User: The target is L-malyl-CoA/beta-methylmalyl-CoA lyase (citE1) from Haloarcula marismortui.

Target sequence: MTRLCRTFQTAPAAIPNDNSAKFLVSGLTSKGFQAPDWLVPDIEDGTAPSMKDEAVDNIIEHIPDHADDFAGDILPRVEWAYDDANARERGIEQVTRLAEAVGEELDGFVFPKVGRLDDVRDAAGVIADAERDAGLPEGTLEMAIILETAPGRSDLREICQYATDSRLSGLVFGPVDYTAELGGRTLDGERPRWDGLLEALSNETSAADIVAIGGPFDQLFHERAGVTYYNAEGYADQVAYEATIGIDGSWSLHPKQTEQANRIHMPTVEEMERDLHKIESFNEAKREGTGAVVVDGQMVDEATYKNFANTVKTVRAIDETHPAQTEAYYDDDLLARARDVELIFG

Starting nanobody: QVQLVESGGGMVQPGGSLRLSCAASGFTFSSYEMSWVRRAPGKGPEWVSTISSSGGSTSYADSVKGRFTISRDNAKNTLYLQMNSLKPEDTALYYCARGFVVYYRGTLRYGMDVWGQGTQVTVSS

Computed backbone of the complex, before any changes:
């Protein structure tokens, strides 16, 4: 099953501003390629300690006004930490309040700073309790976690195996807190890359059929001769690398980054044309009674067909959620083929 | 297509005045903070002024405070810079820029993502 998450956009749920919900509302109302697949109203690191209650209030106030028009999923990031009982207590209260007030409009929660598997089970239990107390069907609210602790990294495989029959649907990498916990540092502007962790994340989440999401790109701007301007190319490079190694989605700090990541995570026109051709050729051969087909020098059987079908399923998932994006990205004929082709296997 | 087009530059004597305009298109102008930046000959760019999306809040570089006034007309999608008491050191190419603001880990980060081509202001005797 394909879970759509090209973009994981965090938006502070409160900021020190006359309009404290400014970025939350901006995320809820973004259009076109600026609309994220997952919007994450951020109570945790995106909101100052003195403003956590206001952040919860803002989510409760603004989600009902916008949820019907928001095409993606909404998963607030609550407070949590495997080693901080006070953070866990605040997170439990936040999940409870949000599920009661707006649980029908939410799709789940994001838990930061999780520890070993037992801590992940505890977080899932908090959601389950909140569903019961709010009168929501069991399993209504999903869970995503931020992999950003040494214990969490140590249990990565076990956590992903737990996901196969639970509400856990995605793992997100948090490089800043992970680096700090390991005692890592930046030397001469060189940030840790964590390529090995990202590869492991891609592998273990793929084995569990859940999403992997890369960490934020906080090198937001170039400064050149006293003027600060947006670092579009730096973000594009990170998102492209993540896509290359099989990371399903990218962390976005702003609708501008969301637009870039959404576009980069689209199956390319070339990929779509290639994979549709192989599917269509196989389907025609099957109708004519041919059991296996060579297309462009490649044998197409059930296993290889499923790879081609994944491209179409991904485009269909995007098209169902964001038809304006697919209609802008693909020409009419190609999109019609993707919408209409029969997927015999998959 | 996002576009910013500056106009109103020219040659003026010291002490004179000019009013710059910036026509915006291809985006919801009233949703964005806007800035003026200038680049003097042989020098790097220098921030001049910023105005909030509503126009209710303005800020200025110390070198122009009291002499320059930024304003906007959201109904006309136009940004303005009124420049009075011009000095030779105000000679520069003046650019209109659209703001890009992110709040991340307790810090409000500001930069610019779209620029115009600029309009030349020359202040000389």
């Amino acid at each position: 099953m394909t879970r759509l998450c090209r973009t994981f956009q965090t938006a502070p749920a409160a900021i020190p501003n006359d309009n404290s919900a400014k970025f939350l509302v901006s995320g809820l109302t973004s259009k076109g390629f600026q609309a994220p697949d997952w919007l994450v109203p951020d109570i945790e690191d995106g909101t100052a300690p003195s403003m956590k209650d206001e952040a919860v209030d803002n989510i409760i106030e603004h989600i009902p006004d916008h949820a019907d028009d928001f095409a993606g999923d909404i998963l607030p990031r609550v407070e949590w930490a495997y080693d901080d009982a006070n953070a866990r207590e605040r997170g439990i209260e936040q999940v409870t309040r949000l599920a009661e007030a707006v649980g029908e409009e939410l799709d789940g929660f994001v838990f930061p700073k999780v520890g070993r598997l037992d801590d992940v089970r505890d977080a899932a239990g908090v959601i389950a309790d909140a569903e019961r107390d709010a009168g929501l069907p069991e399993g209504t609210l999903e869970m995503a976690i931020i992999l950003e602790t040494a214990p969490g990294r140590s249990d990565l495989r076990e956590i992903c195996q737990y996901a196969t029959d639970s509400r856990l649907s995605g793992l997100v990498f948090g490089p800043v807190d992970y680096t700090a916990e390991l005692g890592g540092r930046t030397l001469d502007g060189e940030r840790p890359r964590w390529d090995g962790l990202l590869e492991a994340l891609s592998n273990e989440t793929s084995a569990a059929d859940i999403v992997a999401i890369g960490g934020p790109f906080d090198q937001l701007f170039h400064e050149r001769a006293g003027v600060t301007y947006y670092n579009a190319e730096g973000y594009a490079d990170q998102v492209a690398y993540e896509a290359t190694i099989g990371i399903d989605g990218s962390w976005s700090l702003h609708p501008k980054q969301t637009e870039q990541a959404n576009r980069i995570h689209m199956p390319t026109v070339e990929e779509m044309e290639r994979d549709l051709h192989k599917i269509e050729s196989f389907n025609e051969a099957k109708r004519e009674g041919t059991g296996a087909v060579v297309v462009d020098g490649q044998m197409v059987d059930e296993a290889t067909y499923k790879n081609f079908a994944n491209t179409v399923k991904t485009v269909r998932a995007i098209d169902e959620t964001h038809p304006a994006q697919t209609e802008a990205y693909y020409d009419d004929d190609l999109l019609a083929r993707a919408r209409d082709v029969e997927l015999i296997f998959g | 297509q996002v576009q910013l087009v500056e106009s109103g530059g020219g040659m003026v004597q010291p002490g004179g005045s000019l009013r710059l305009s910036c026509a915006a298109s291809g985006f919801t102008f009233s949703s964005y903070e806007m800035s003026w930046v200038r680049r003097a000959p042989g020098k790097g760019p220098e921030w001049v002024s910023t105005i909030s999306s509503s126009g209710g809040s303005t800020s200025y570089a110390d070198s122009v405070k009291g002499r320059f006034t930024i304003s906007r007309d959201n109904a006309k999608n136009t940004l303005y810079l009124q420049m009075n008491s011009l000095k030779p050191e105000d000679t520069a190419l003046y650019y209109c820029a659209r703001g890009f603001v992110v709040y991340y880990r307790g810090t409000l980060r500001y930069g610019m993502d779209v620029w115009g081509q600029g309009t030349q202001v020359t202040v000389s005797s």

The structures and outcomes discussed here are computed predictions, so real binding may differ.

Numbering each chain sequentially, what do the binder's CDR3 substitutions V101T, V102I and L108Y do?

Model: Originally, Val101 grazes target Phe23 and His254, Val102 rests against target Leu220 and His254, and Leu108 lies on target Phe23. Predicted binding is essentially unchanged, so the starting design remains the reference. Thr101 and Ile102 keep the same partners, while Tyr108 shifts to target Ile15 and Pro16, hydrogen bonding to the proline's backbone. Binder Arg109 loses target Leu220, perhaps offsetting this.

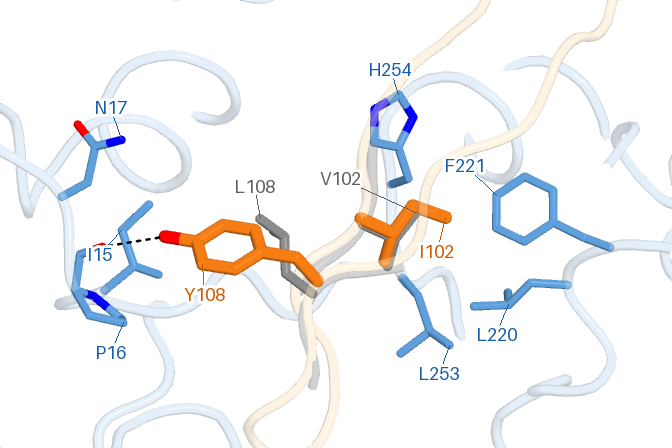
V102I and L108Y near target Ile15, Pro16, Leu220 and His254, with old side chains gray, new ones orange and target residues blue. Here and below, any dashes link polar atoms that lie close in one sampled model; a bond that most other predictions lack is treated as absent in the text.

User: What about L108Y with S53E and S54R in CDR2?

Model: Neither serine has a stable target contact, and Leu108 touches target Phe23. Predicted affinity stays about level, and the reference stands. Glu53 forms a salt bridge with target Lys22, Arg54 meets target Asn19, and Tyr108 again reaches target Ile15 and Pro16. These added contacts bring no apparent net benefit.

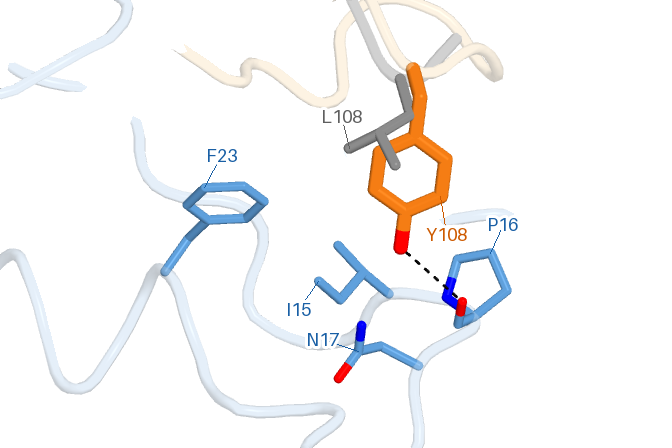
L108Y beside target Ile15, Pro16, Asn17 and Phe23.

User: And V101T and L108Y with G111A?

Model: Gly111 sits lightly against target Phe221 and Thr228, while Val101 and Leu108 border target Phe23. This mutant is predicted to bind far worse and is dropped. Ala111 presses against target Phe221, Tyr229 and Tyr230, Thr101 makes a backbone hydrogen bond to target His254, and Tyr108 stays on target Phe23. The added methyl may crowd the loop or disfavor a shape that glycine allows, although G111A is not tested alone.

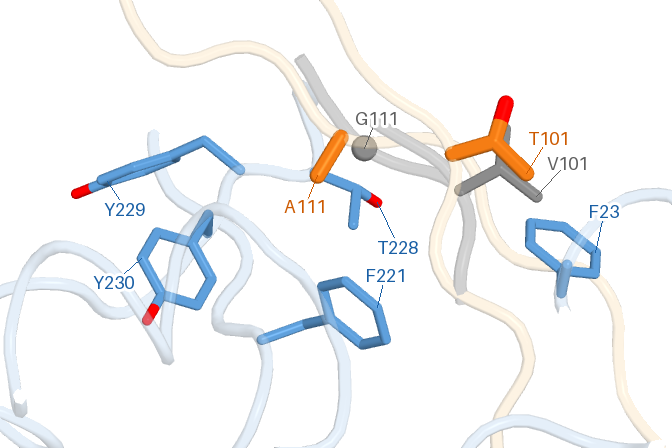
G111A and V101T with target Phe23, Phe221, Tyr229 and Tyr230.

User: What if V101T and L108Y come with T50Y?

Model: Thr50 in CDR2 makes no lasting target contact, and the other two start beside target Phe23. Predicted binding is improved, making this the reference. Tyr108 lies against target Ile15 and Pro16 with its hydrogen bond, Thr101 remains peripheral, and Tyr50 finds no target partner. Comparison with the first mutant points to adding Tyr50 or retaining Val102. Tyr50 might support CDR3, but the contacts do not explain the difference.

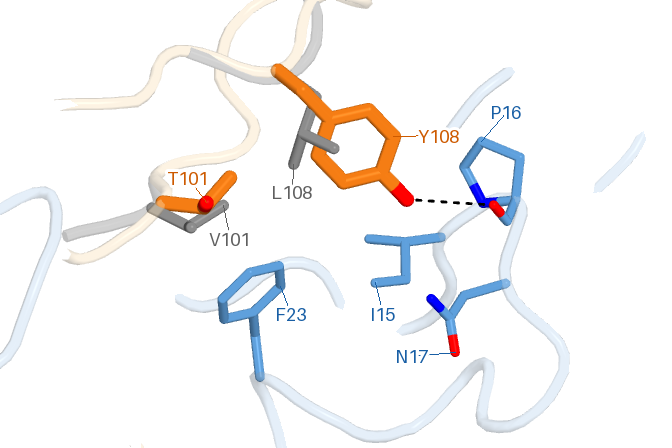
L108Y and V101T near target Ile15, Pro16 and Phe23.

User: How does S53E fare with framework substitutions K43E, A75V and L93V?

Model: None of the original residues holds onto the target. Predicted binding is about the same, so none of these substitutions is kept. Glu53 pairs with target Lys22, and the new framework residues stay out of the interface. Binder Trp115 gains target Tyr229 while binder Tyr108 loses target Ile15, so gains and losses may cancel.

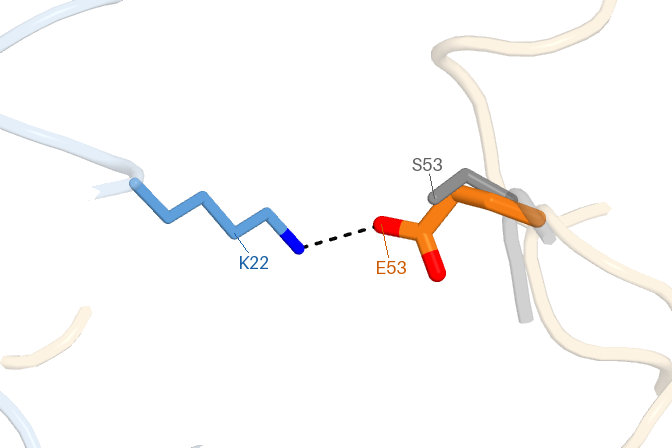
S53E beside target Lys22.

User: And S53E with T101Y?

Model: Ser53 has no regular partner, and Thr101 only brushes target Phe23 and His254. Predicted affinity decreases, and the reference is retained. Glu53 again bridges to target Lys22, but Tyr101 makes no closer contact despite its size. Since earlier mutants tolerate Glu53, the tyrosine is the likelier cause.

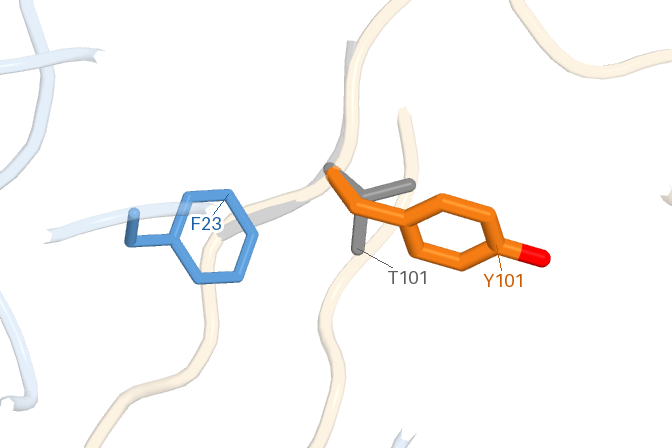
T101Y near target Phe23.

User: What happens with S53Y plus the reversions Y50T and Y108L?

Model: Of the old residues, only Tyr108 engages the target, at Ile15 and Pro16. The combination is predicted to weaken binding and is set aside. Leu108 returns to target Phe23, while Tyr53 hydrogen bonds to target Asn19 and leans on target Lys22. This suggests that binder Tyr50, Tyr108 or both are useful, though S53Y could also contribute to the drop.

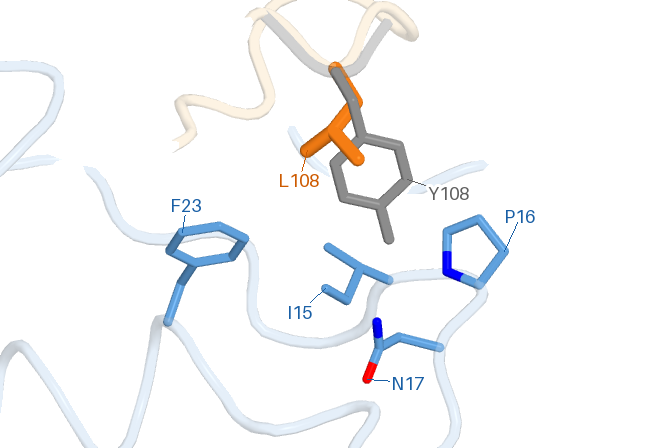
Y108L with target Ile15, Pro16, Asn17 and Phe23.

User: What do M11L, S31Q, P45R and S71A do together?

Model: Only framework Pro45 starts with a target contact, at Val227. Predicted affinity increases slightly, and this mutant becomes the reference. Arg45 hydrogen bonds to target Tyr229, which binder Trp115 now also touches, while the other substituted residues remain unengaged. Arginine's long polar side chain may suit this target strand, but its contribution is not isolated.

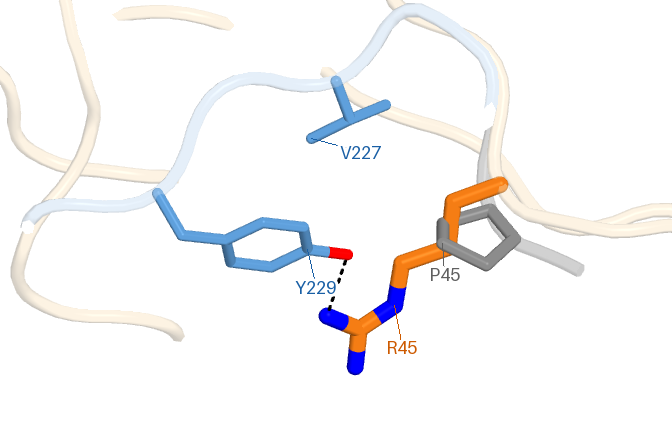
P45R near target Val227 and Tyr229.

User: What about T101Y alone?

Model: Thr101 skims target Phe23 and His254. The substitution is predicted to impair binding, so threonine stays. Tyr101 adds no packing, binder Tyr32 loses its hydrogen bond to target Gln34, and binder Asp113 leaves target Tyr230. Despite some gains elsewhere, the bulky ring probably disturbs its neighbors.

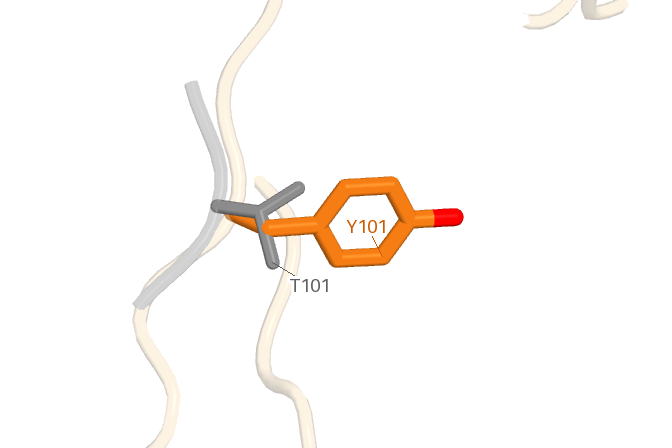
T101Y, with no target residue close enough to be drawn.

User: And S53E with P88S?

Model: Neither Ser53 nor framework Pro88 touches the target consistently. The mutant is predicted to bind slightly better and takes over as the reference. Glu53 forms its salt bridge with target Lys22, and Ser88 has no target partner. Charge pairing plausibly helps, but only modestly, since the same bridge brings no net gain in earlier combinations.

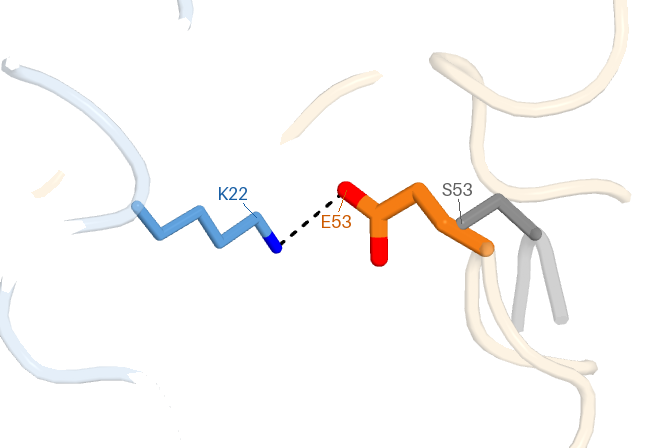
S53E and target Lys22.

User: How do V102M, Y108V and Y110V affect things?

Model: Val102 contacts target Leu220 and His254, Tyr108 covers target Ile15 and Pro16, and Tyr110 makes a backbone hydrogen bond to target Thr228. Predicted binding is greatly reduced, and the mutant is discarded. Met102 reaches further, adding target Phe221, Tyr230, Leu253 and Gln257. However, Val108 disengages, Val110 loses the hydrogen bond, and binder Glu53 loses its salt bridge. Removing the aromatic rings may destabilize the loop, or methionine may displace it.

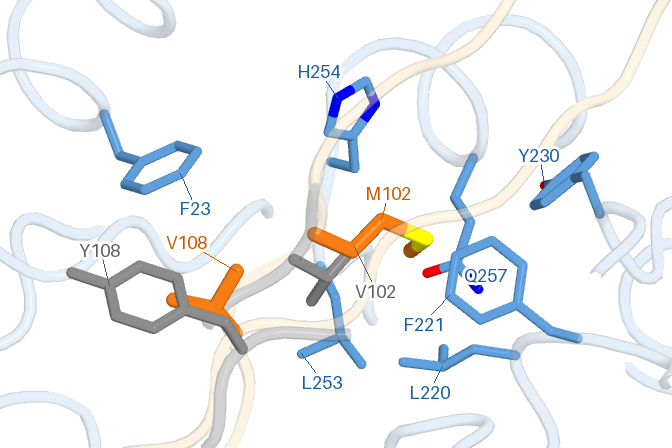
V102M and Y108V with target Phe23, Leu220, Phe221 and His254.

User: What about V5Q, Y32W and R39Q?

Model: Tyr32 in CDR1 hydrogen bonds to target Gln34, while framework Val5 and Arg39 lack stable target contacts. These substitutions are predicted to strengthen binding, and all enter the reference. Trp32 settles against target His254, and neither glutamine joins the interface. The broad indole ring may offer more than the old hydrogen bond, though framework effects cannot be excluded.

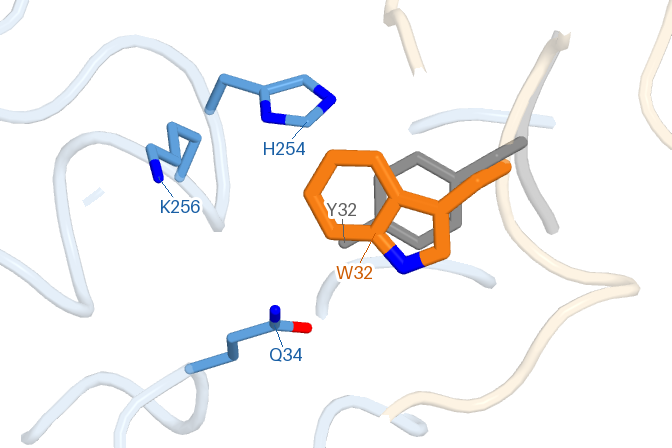
Y32W near target Gln34, His254 and Lys256.

User: What does D113E do?

Model: Asp113 in CDR3 sits against target Tyr230 and forms a salt bridge with target Lys256. The mutant is predicted to bind worse, so aspartate stays. Glu113 keeps both interactions, leaving the result unexplained by contacts. Its extra methylene may make the same pairing more strained.

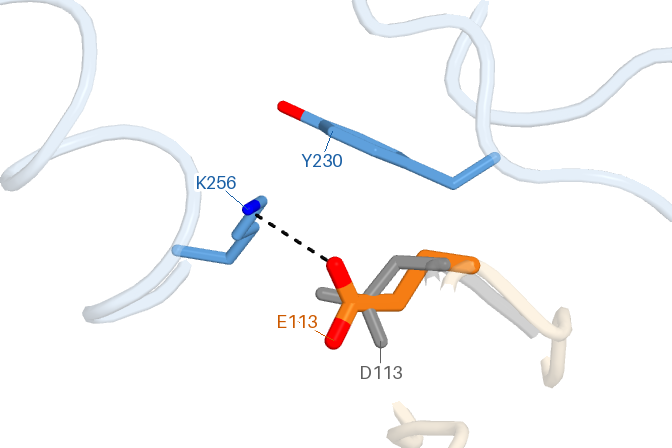
D113E beside target Tyr230 and Lys256.

User: And E53W?

Model: Glu53 pairs with target Lys22. Predicted binding is practically unchanged, and the reference keeps glutamate. Trp53 rests against target Asn17 and Lys22, and binder Gln31 picks up target Lys22, Ser26 and Thr29. These contacts may compensate for the missing salt bridge.

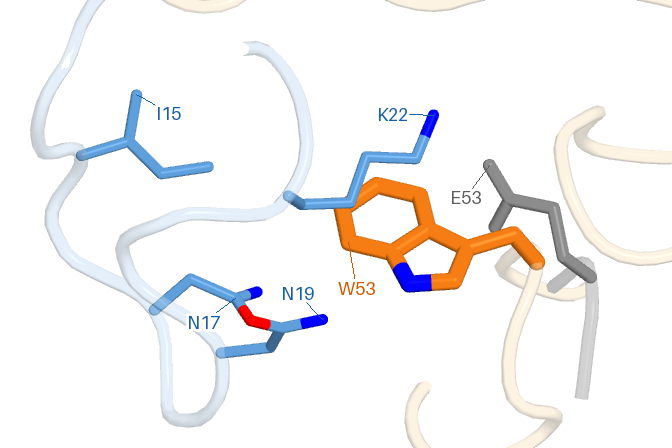
E53W near target Ile15, Asn17, Asn19 and Lys22.

User: Which design is best overall?

Model: It is the reference carrying V5Q, M11L, S31Q, Y32W, R39Q, P45R, T50Y, S53E, S71A, P88S, V101T and L108Y. It is predicted to bind far better than the start, with a confidently modelled interface.

Final sequence: QVQLQESGGGLVQPGGSLRLSCAASGFTFSQWEMSWVRQAPGKGREWVSYISESGGSTSYADSVKGRFTIARDNAKNTLYLQMNSLKSEDTALYYCARGFTVYYRGTYRYGMDVWGQGTQVTVSS

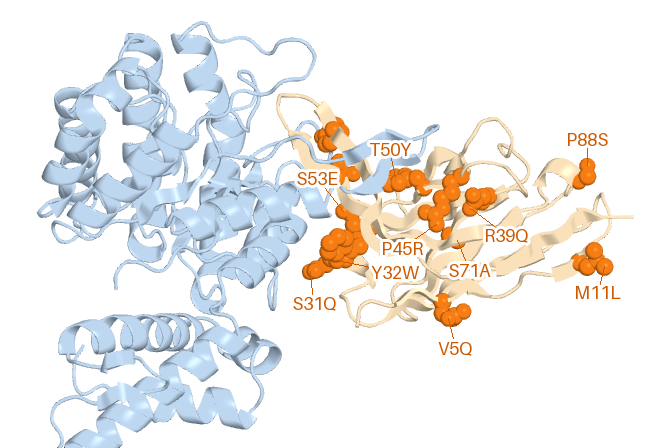
The final complex, with the target pale blue, the binder pale orange and side chains that differ from the start as orange spheres.

User: What does this target want from a binder?

Model: The predictions favor an aromatic-rich CDR3 spanning two patches. Binder Tyr103 and Tyr108 cover target Ile15 and Pro16, while binder Phe100, Val102 and Tyr104, joined by CDR1's Trp32, cover the region around target Leu220, Phe221, Leu253 and His254. Alongside, binder Met112 pairs backbone to backbone with target Thr228 and Tyr230, and binder Trp115 lies on target Val227 and Tyr229.

They also favor a short acidic side chain at binder position 113, facing target Lys256. Binder position 53 accepts glutamate or tryptophan, and Tyr50 seems worth keeping despite having no target contact. In the binder, avoid tyrosine at 101 and glutamate at 113. Evidence from combined substitutions also argues against enlarging Gly111, or pairing Met102 with valines at 108 and 110. More contacts alone do not reliably raise predicted affinity.